Q: The target is the bacterial large ribosomal subunit protein uL24: MIKRGLAKERRKKFHIKKNDTVLVIAGDERGKRGRVLHVLHKHNSILIENVNFIRRSTKAKRVDQKGGIVEKEGPVRISNVMLVCTNCDRATRIAHKTLSDGRKVRICKKCGEMI

The starting minibinder is: SKEELRRMYEEYMEEAKEEIRRKARENGIDPDEAVDYVKGIARQFFEILVRDVDSEAAEEAVMEEIRELVENLIEYIIRKAQ

Modelled complex:
């Protein structure tokens, strides 16, 4: 009987949270950094401040304003970013640790500090 | 259905415009620019999310995501203005 792979492969836990700083490591936006504005969990994407602007046509709203292209941030795939450690300011992978009081935290693998 | 979800989205966004305008005015932000920014990004995310909708539960999940996104964007534009 084929198992659906219940909850293991389908339920990804994102290590990136709103307000984290991330570095884009792949794609057209490679090398850019920014603060995470929103995490779209079901589609493995995030919205990053000032990253991945998408042009849109708009209608003119006033006599002195022409219709044009308005740039707004678009989603970026999580696989294309790395977390930036707030302590050492380097793109890093994280470890998970449970503190003595039971809280779970993210640890920077490069400097060892809590993120 | 996708048609029903789009109606829910449009209704929500029309209601949200008033809140966005109020928050923008309270924080010295041009209300029209604030609405345009939030609405534009919300539409992009909506068009991504709507492609995979296949149930009423999925429709509710999409709208919950959109509401959270709008709240995060309002928070962001207020912080940016400070």
């Amino acid at each position: 009987m084929i198992k659906r792979g219940l909850a293991k492969e389908r339920r990804k836990k994102f290590h990136i949270k709103k307000n984290d700083t991330v570095l884009v490591i792949a794609g057209d936006e490679r090398g850019k950094r920014g603060r995470v504005l929103h995490v779209l969990h079901k589609h493995n994407s995030i919205l990053i401040e000032n990253v991945n602007f998408i042009r849109r046509s708009t209608k003119a709203k006033r006599v002195d304003q022409k219709g044009g292209i308005v740039e707004k941030e678009g989603p970026v795939r999580i696989s294309n970013v790395m977390l930036v450690c707030t302590n050492c300011d380097r793109a890093t992978r994280i470890a998970h640790k449970t503190l003595s009081d039971g809280r779970k935290v993210r640890i920077c693998k490069k400097c060892g500090e809590m993120i | 259905s996708k048609e029903e979800l789009r109606r829910m989205y449009e209704e929500y966004m029309e209601e949200a415009k008033e809140e966005i305008r109020r928050k923008a005015r309270e924080n010295g932000i041009d209300p029209d620019e604030a609405v345009d920014y939030v609405k534009g990004i919300a539409r992009q995310f909506f068009e991504i999310l709507v492609r995979d909708v296949d149930s009423e539960a999925a429709e509710e999940a999409v709208m919950e995501e959109i509401r959270e996104l709008v709240e995060n964007l309002i928070e962001y534009i207020i912080r940016k203005a400070q």

How does it sit?

A: Nothing here was made or tested; structures and binding effects are all predictions. The binder's second helix lays I41, F45, I48 and L49 across target L40, L47 and P75. Its third helix runs past target K18, L37 and H38, mixing packing with polar bonds.

Q: Binder D52 hydrogen-bonds to target H43, and binder N72 to target K18 and H38. What happens to binding with D52N+N72V?

A: It likely goes down. The mutant has no reliable pose. Valine cannot make asparagine's hydrogen bonds, though losing the charge at 52 may also matter.

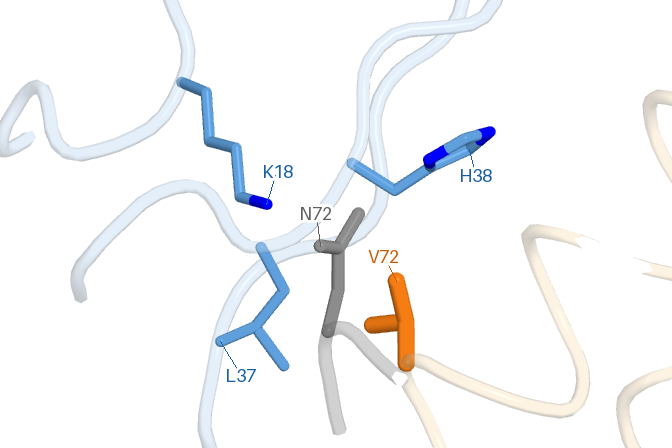
N72V beside target K18, L37 and H38, with the old side chain gray, the new one orange and the target blue. Dashes in these pictures mark polar contacts in a single prediction; only those that persist from model to model count as bonds in the text.

Q: E26, in the first helix, has no lasting contact; E65 bonds to target H38 and rests on L40. Is binding lost with E26Q+E65D?

A: No, a gain is predicted, making this the best design so far. Q26 stays off the target, while D65 keeps the H38 bond and leaves L40. A shorter acid may fit better, but the changes aren't separated.

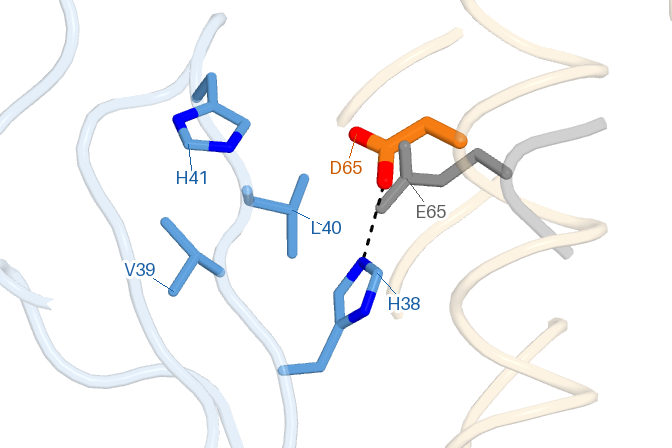
E65D with target H38, V39, L40 and H41.

Q: G40 grazes target K72, and E68 lies against target H38. Should G40Y+E68I keep, gain or lose binding?

A: It is likely to lose binding. Y40 reaches target I54 and K72, I68 still meets H38, and new contacts appear elsewhere, so the contacts don't explain the decline.

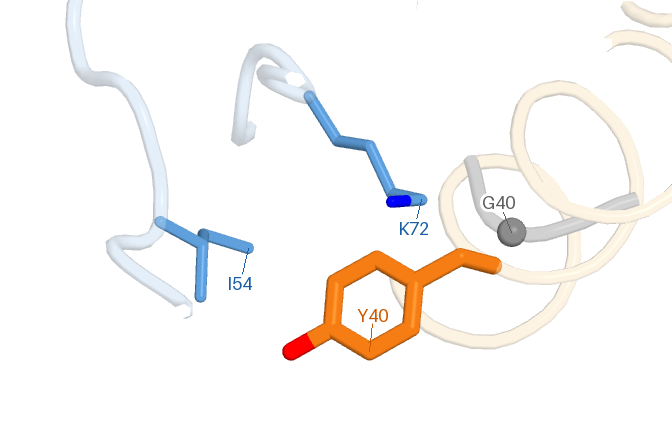
G40Y with target I54 and K72.

Q: D52 now has no steady partner, while D65 bonds to target H38. Characterise the outcome of D52Y+D65L.

A: Severely impaired binding is predicted, with no dependable placement. Leucine cannot hydrogen-bond to the histidine, and the bulky tyrosine may add trouble.

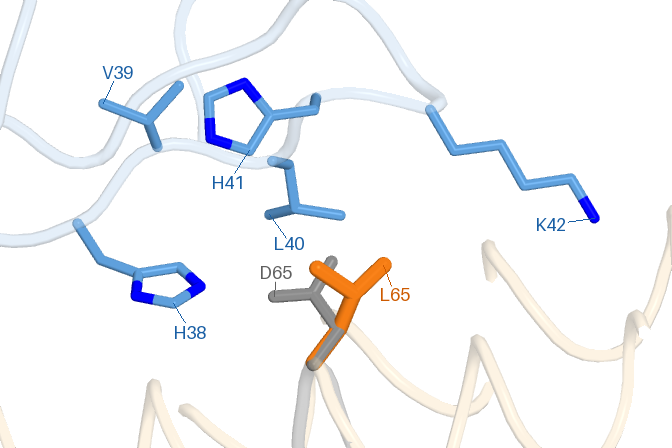
D65L laid onto the earlier pose, with target H38, V39, L40, H41 and K42.

Q: N72 bonds to target K18, H38 and the L37 backbone; Y76 covers target L37 and E49. How is binding affected by N72L+Y76Q?

A: Very negatively, by prediction, and the pose becomes uncertain. A polar network and an aromatic ring go together, so either loss could be responsible.

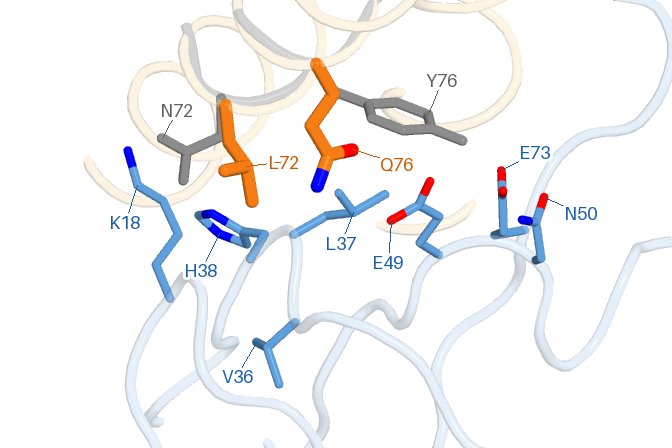
N72L+Y76Q laid onto the earlier pose, with target residues including K18, L37, H38 and E49.

Q: L49 touches target L40, and Y76 still covers target L37 and E49. What happens with L49A+Y76I?

A: Binding likely drops sharply, and no convincing pose emerges. Both side chains shrink, probably leaving those target residues poorly covered.

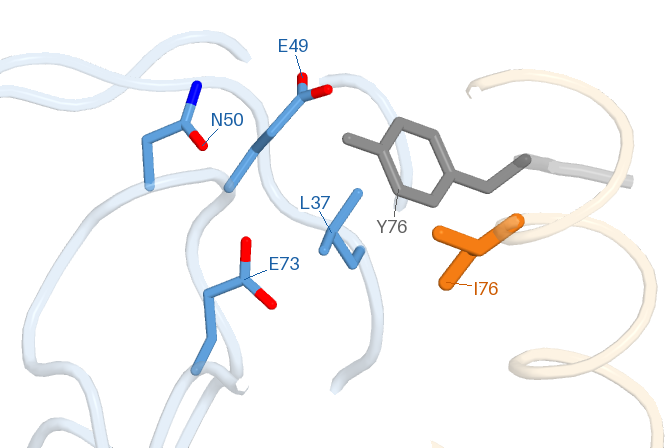
Y76I with target L37, E49, N50 and E73.

Q: F45 nestles among target H38, L40, L47 and P75, and E68 leans on H38. Is binding lost with F45T+E68D?

A: Yes, predicted binding declines. T45 reaches only L40, and D68 hardly meets H38. Binder I41 also loses target L47, and binder D36 its salt bridge to target K72. Threonine seems too small for this hydrophobic patch, though D68 may contribute.

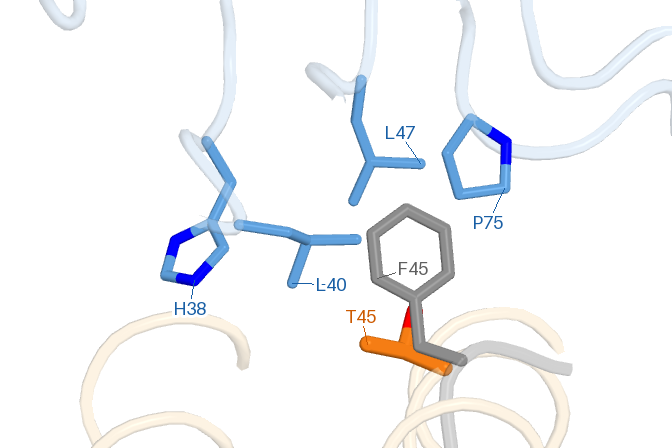
F45T with target H38, L40, L47 and P75.

Q: L49 rests on target L40, while I77 has no stable contact. Should L49Q+I77L keep, gain or lose binding?

A: It is likely to gain, and becomes the best design so far. Q49 touches both target L40 and H43; L77 finds no steady partner. Glutamine may suit a boundary between greasy and polar residues, and leucine favors helices, so either could help.

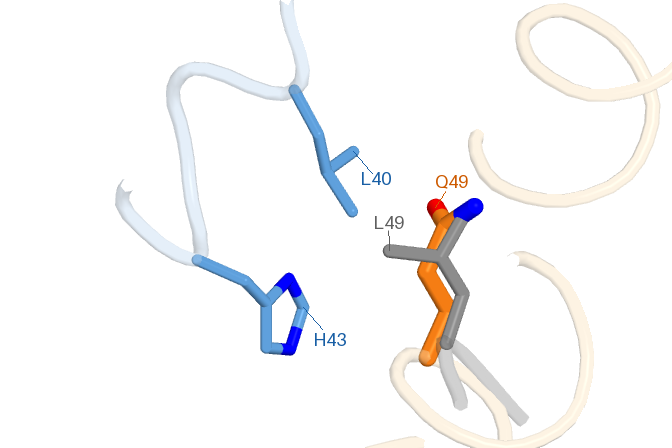
L49Q with target L40 and H43.

Q: Q49 now meets target L40 and H43, and D65 bonds to target H38. Characterise Q49L+D65E, which restores both starting residues.

A: Greatly impaired binding is expected. L49 keeps both contacts and E65 keeps the bond while regaining L40, but binder I48 loses target P75. That hardly explains so large a fall, though the result suggests that Q49, D65 or both matter.

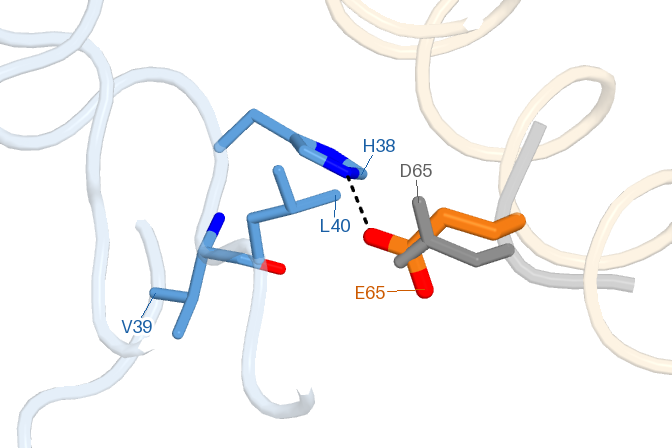
D65E with target H38, V39 and L40.

Q: I41 sits against target L47 and K72, and binder L69 against target H38. How is binding affected by I41T+L69D?

A: It is predicted to suffer badly, with no trustworthy pose. Both changes put polar groups into hydrophobic packing positions, and burying aspartate could be especially costly.

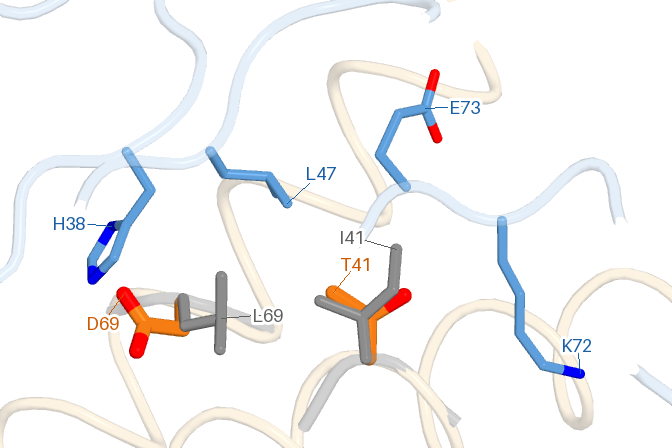
I41T+L69D laid onto the earlier pose, with target H38, L47, K72 and E73.

Q: Q44 contacts target I54 and P75, while L73 just brushes target L47. What happens with Q44H+L73Y?

A: Binding likely falls steeply, and the binder finds no clear position. The two rings may crowd the interface or disturb the binder's own packing.

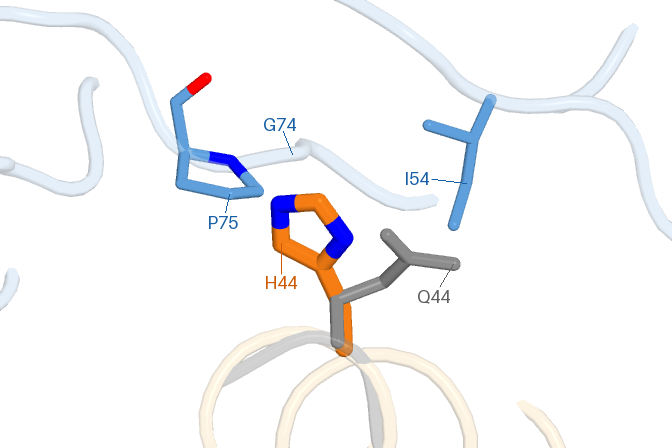
Q44H laid onto the earlier pose, with target I54, G74 and P75.

Q: R51, in the second helix, has no lasting target contact. Is binding lost with R51Q?

A: No, it is predicted to be preserved. Q51 doesn't engage the target either, so this charge appears dispensable. The best design so far keeps R51.

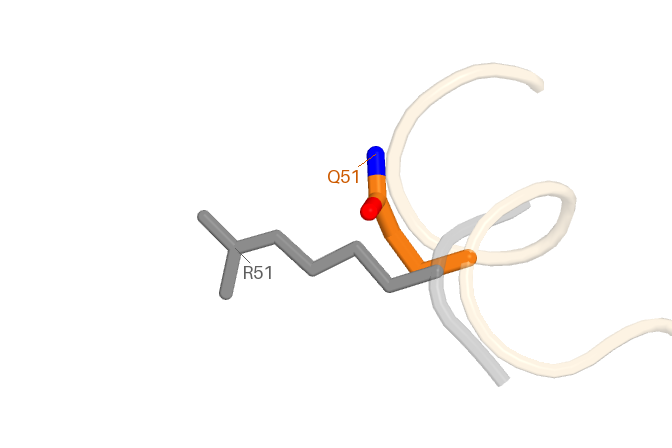
R51Q, with no target residue close enough to draw.

Q: I41 meets target L47 and K72; I48 meets target H43 and P75. Should I41F+I48M keep, gain or lose binding?

A: It is likely to lose a great deal, with the pose left unresolved. Both replacements are hydrophobic, so shape probably matters at one or both sites.

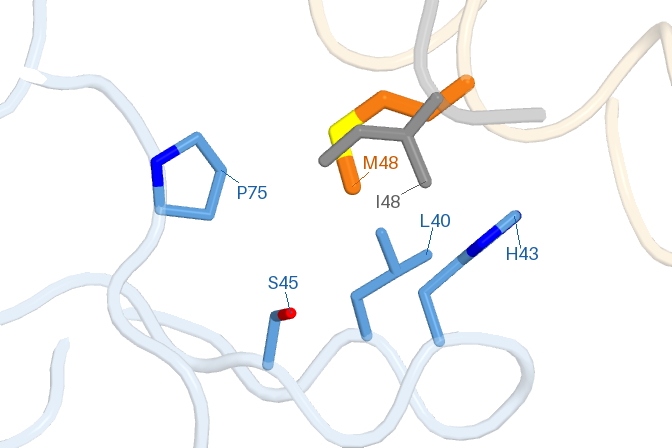
I48M with target L40, H43, S45 and P75.

Q: Y76 lies over target L37 and E49. Characterise Y76L alone.

A: Predicted binding is heavily impaired. L76 touches the same residues, and binder I48 gains a backbone hydrogen bond with target H43. However, binder N72 loses its bond to target H38, and binder E75 its salt bridge to target K18. Tyrosine may hold the third helix where those bonds can form, consistent with the mutants carrying Q76 and I76.

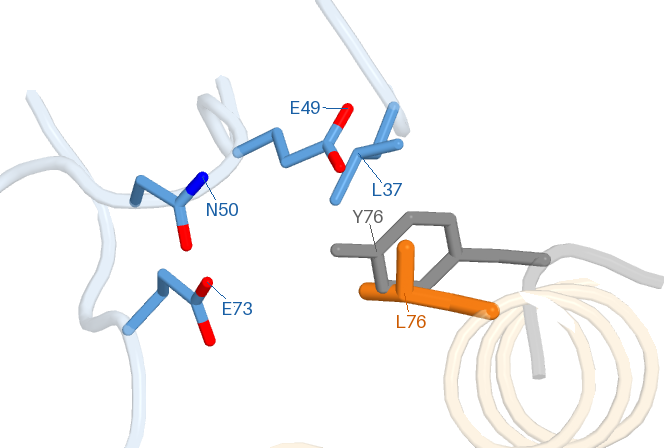
Y76L with target L37, E49, N50 and E73.

Q: D65 hydrogen-bonds to target H38. How is binding affected by D65L alone?

A: Very negatively in the prediction, which yields no settled pose. Leucine is damaging without D52Y, suggesting that this position needs a polar partner for the histidine.

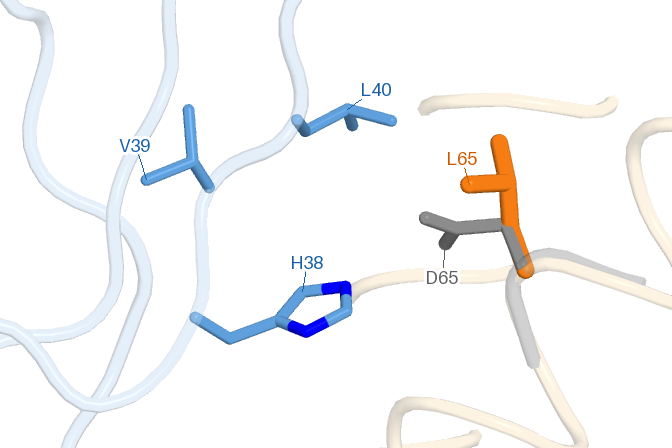
D65L laid onto the earlier pose, with target H38, V39 and L40.

Q: Q44 rests on target I54 and P75. What happens with Q44M?

A: Binding likely goes up, giving a new best design so far. M44 keeps both contacts and adds target G74. A flexible, nonpolar chain probably follows this loop surface better than an amide or a rigid histidine ring.

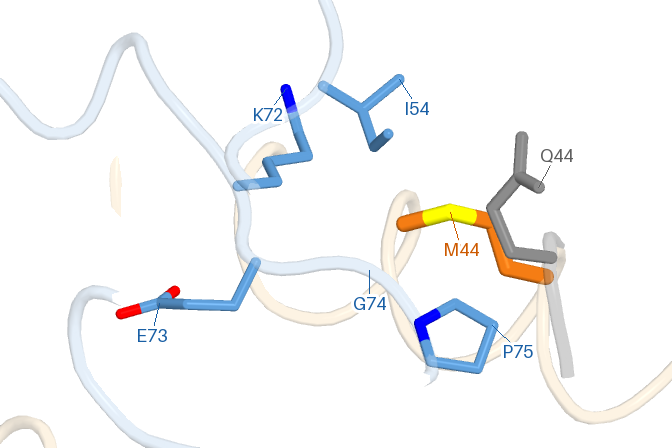
Q44M with target I54, K72, E73, G74 and P75.

Q: Which design is best overall?

A: That one, carrying E26Q+Q44M+L49Q+E65D+I77L. It is predicted to bind far better than the start, with a confidently modelled interface in which L77 now touches target I69.

Its sequence is: SKEELRRMYEEYMEEAKEEIRRKARQNGIDPDEAVDYVKGIARMFFEIQVRDVDSEAAEEAVMEDIRELVENLIEYLIRKAQ

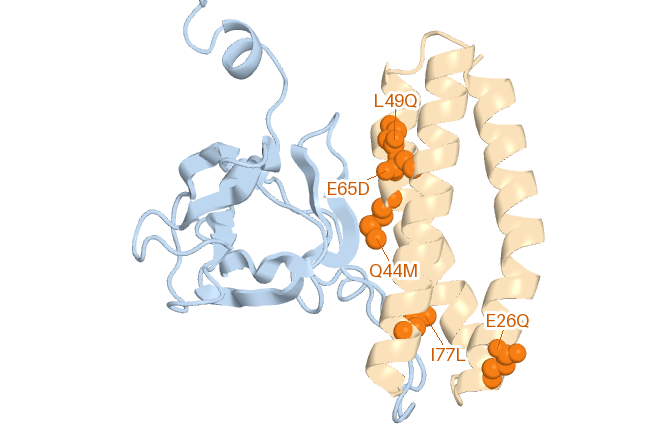
The final complex, with the target pale blue, the binder pale orange and the changed side chains as orange spheres.

Q: What does this target want from a binder?

A: The predictions favor a closely fitted hydrophobic second helix: I41, F45 and I48 over target L40, L47 and P75, with flexible M44 against target I54 and G74, and Q49 at the edge by target H43. On the third helix they favor a short acid at 65 and leucine at 69 against target H38, N72 bonding to target K18 and H38, and aromatic Y76 over target L37 and E49.

Single changes support positions 44, 65 and 76; the rest is inferred from contacts and paired changes. The predictions argue against replacing the polar partners at 65 and 72 with greasy residues, shrinking F45 or Y76, making 41 and 69 polar, or adding rings merely to gain contact.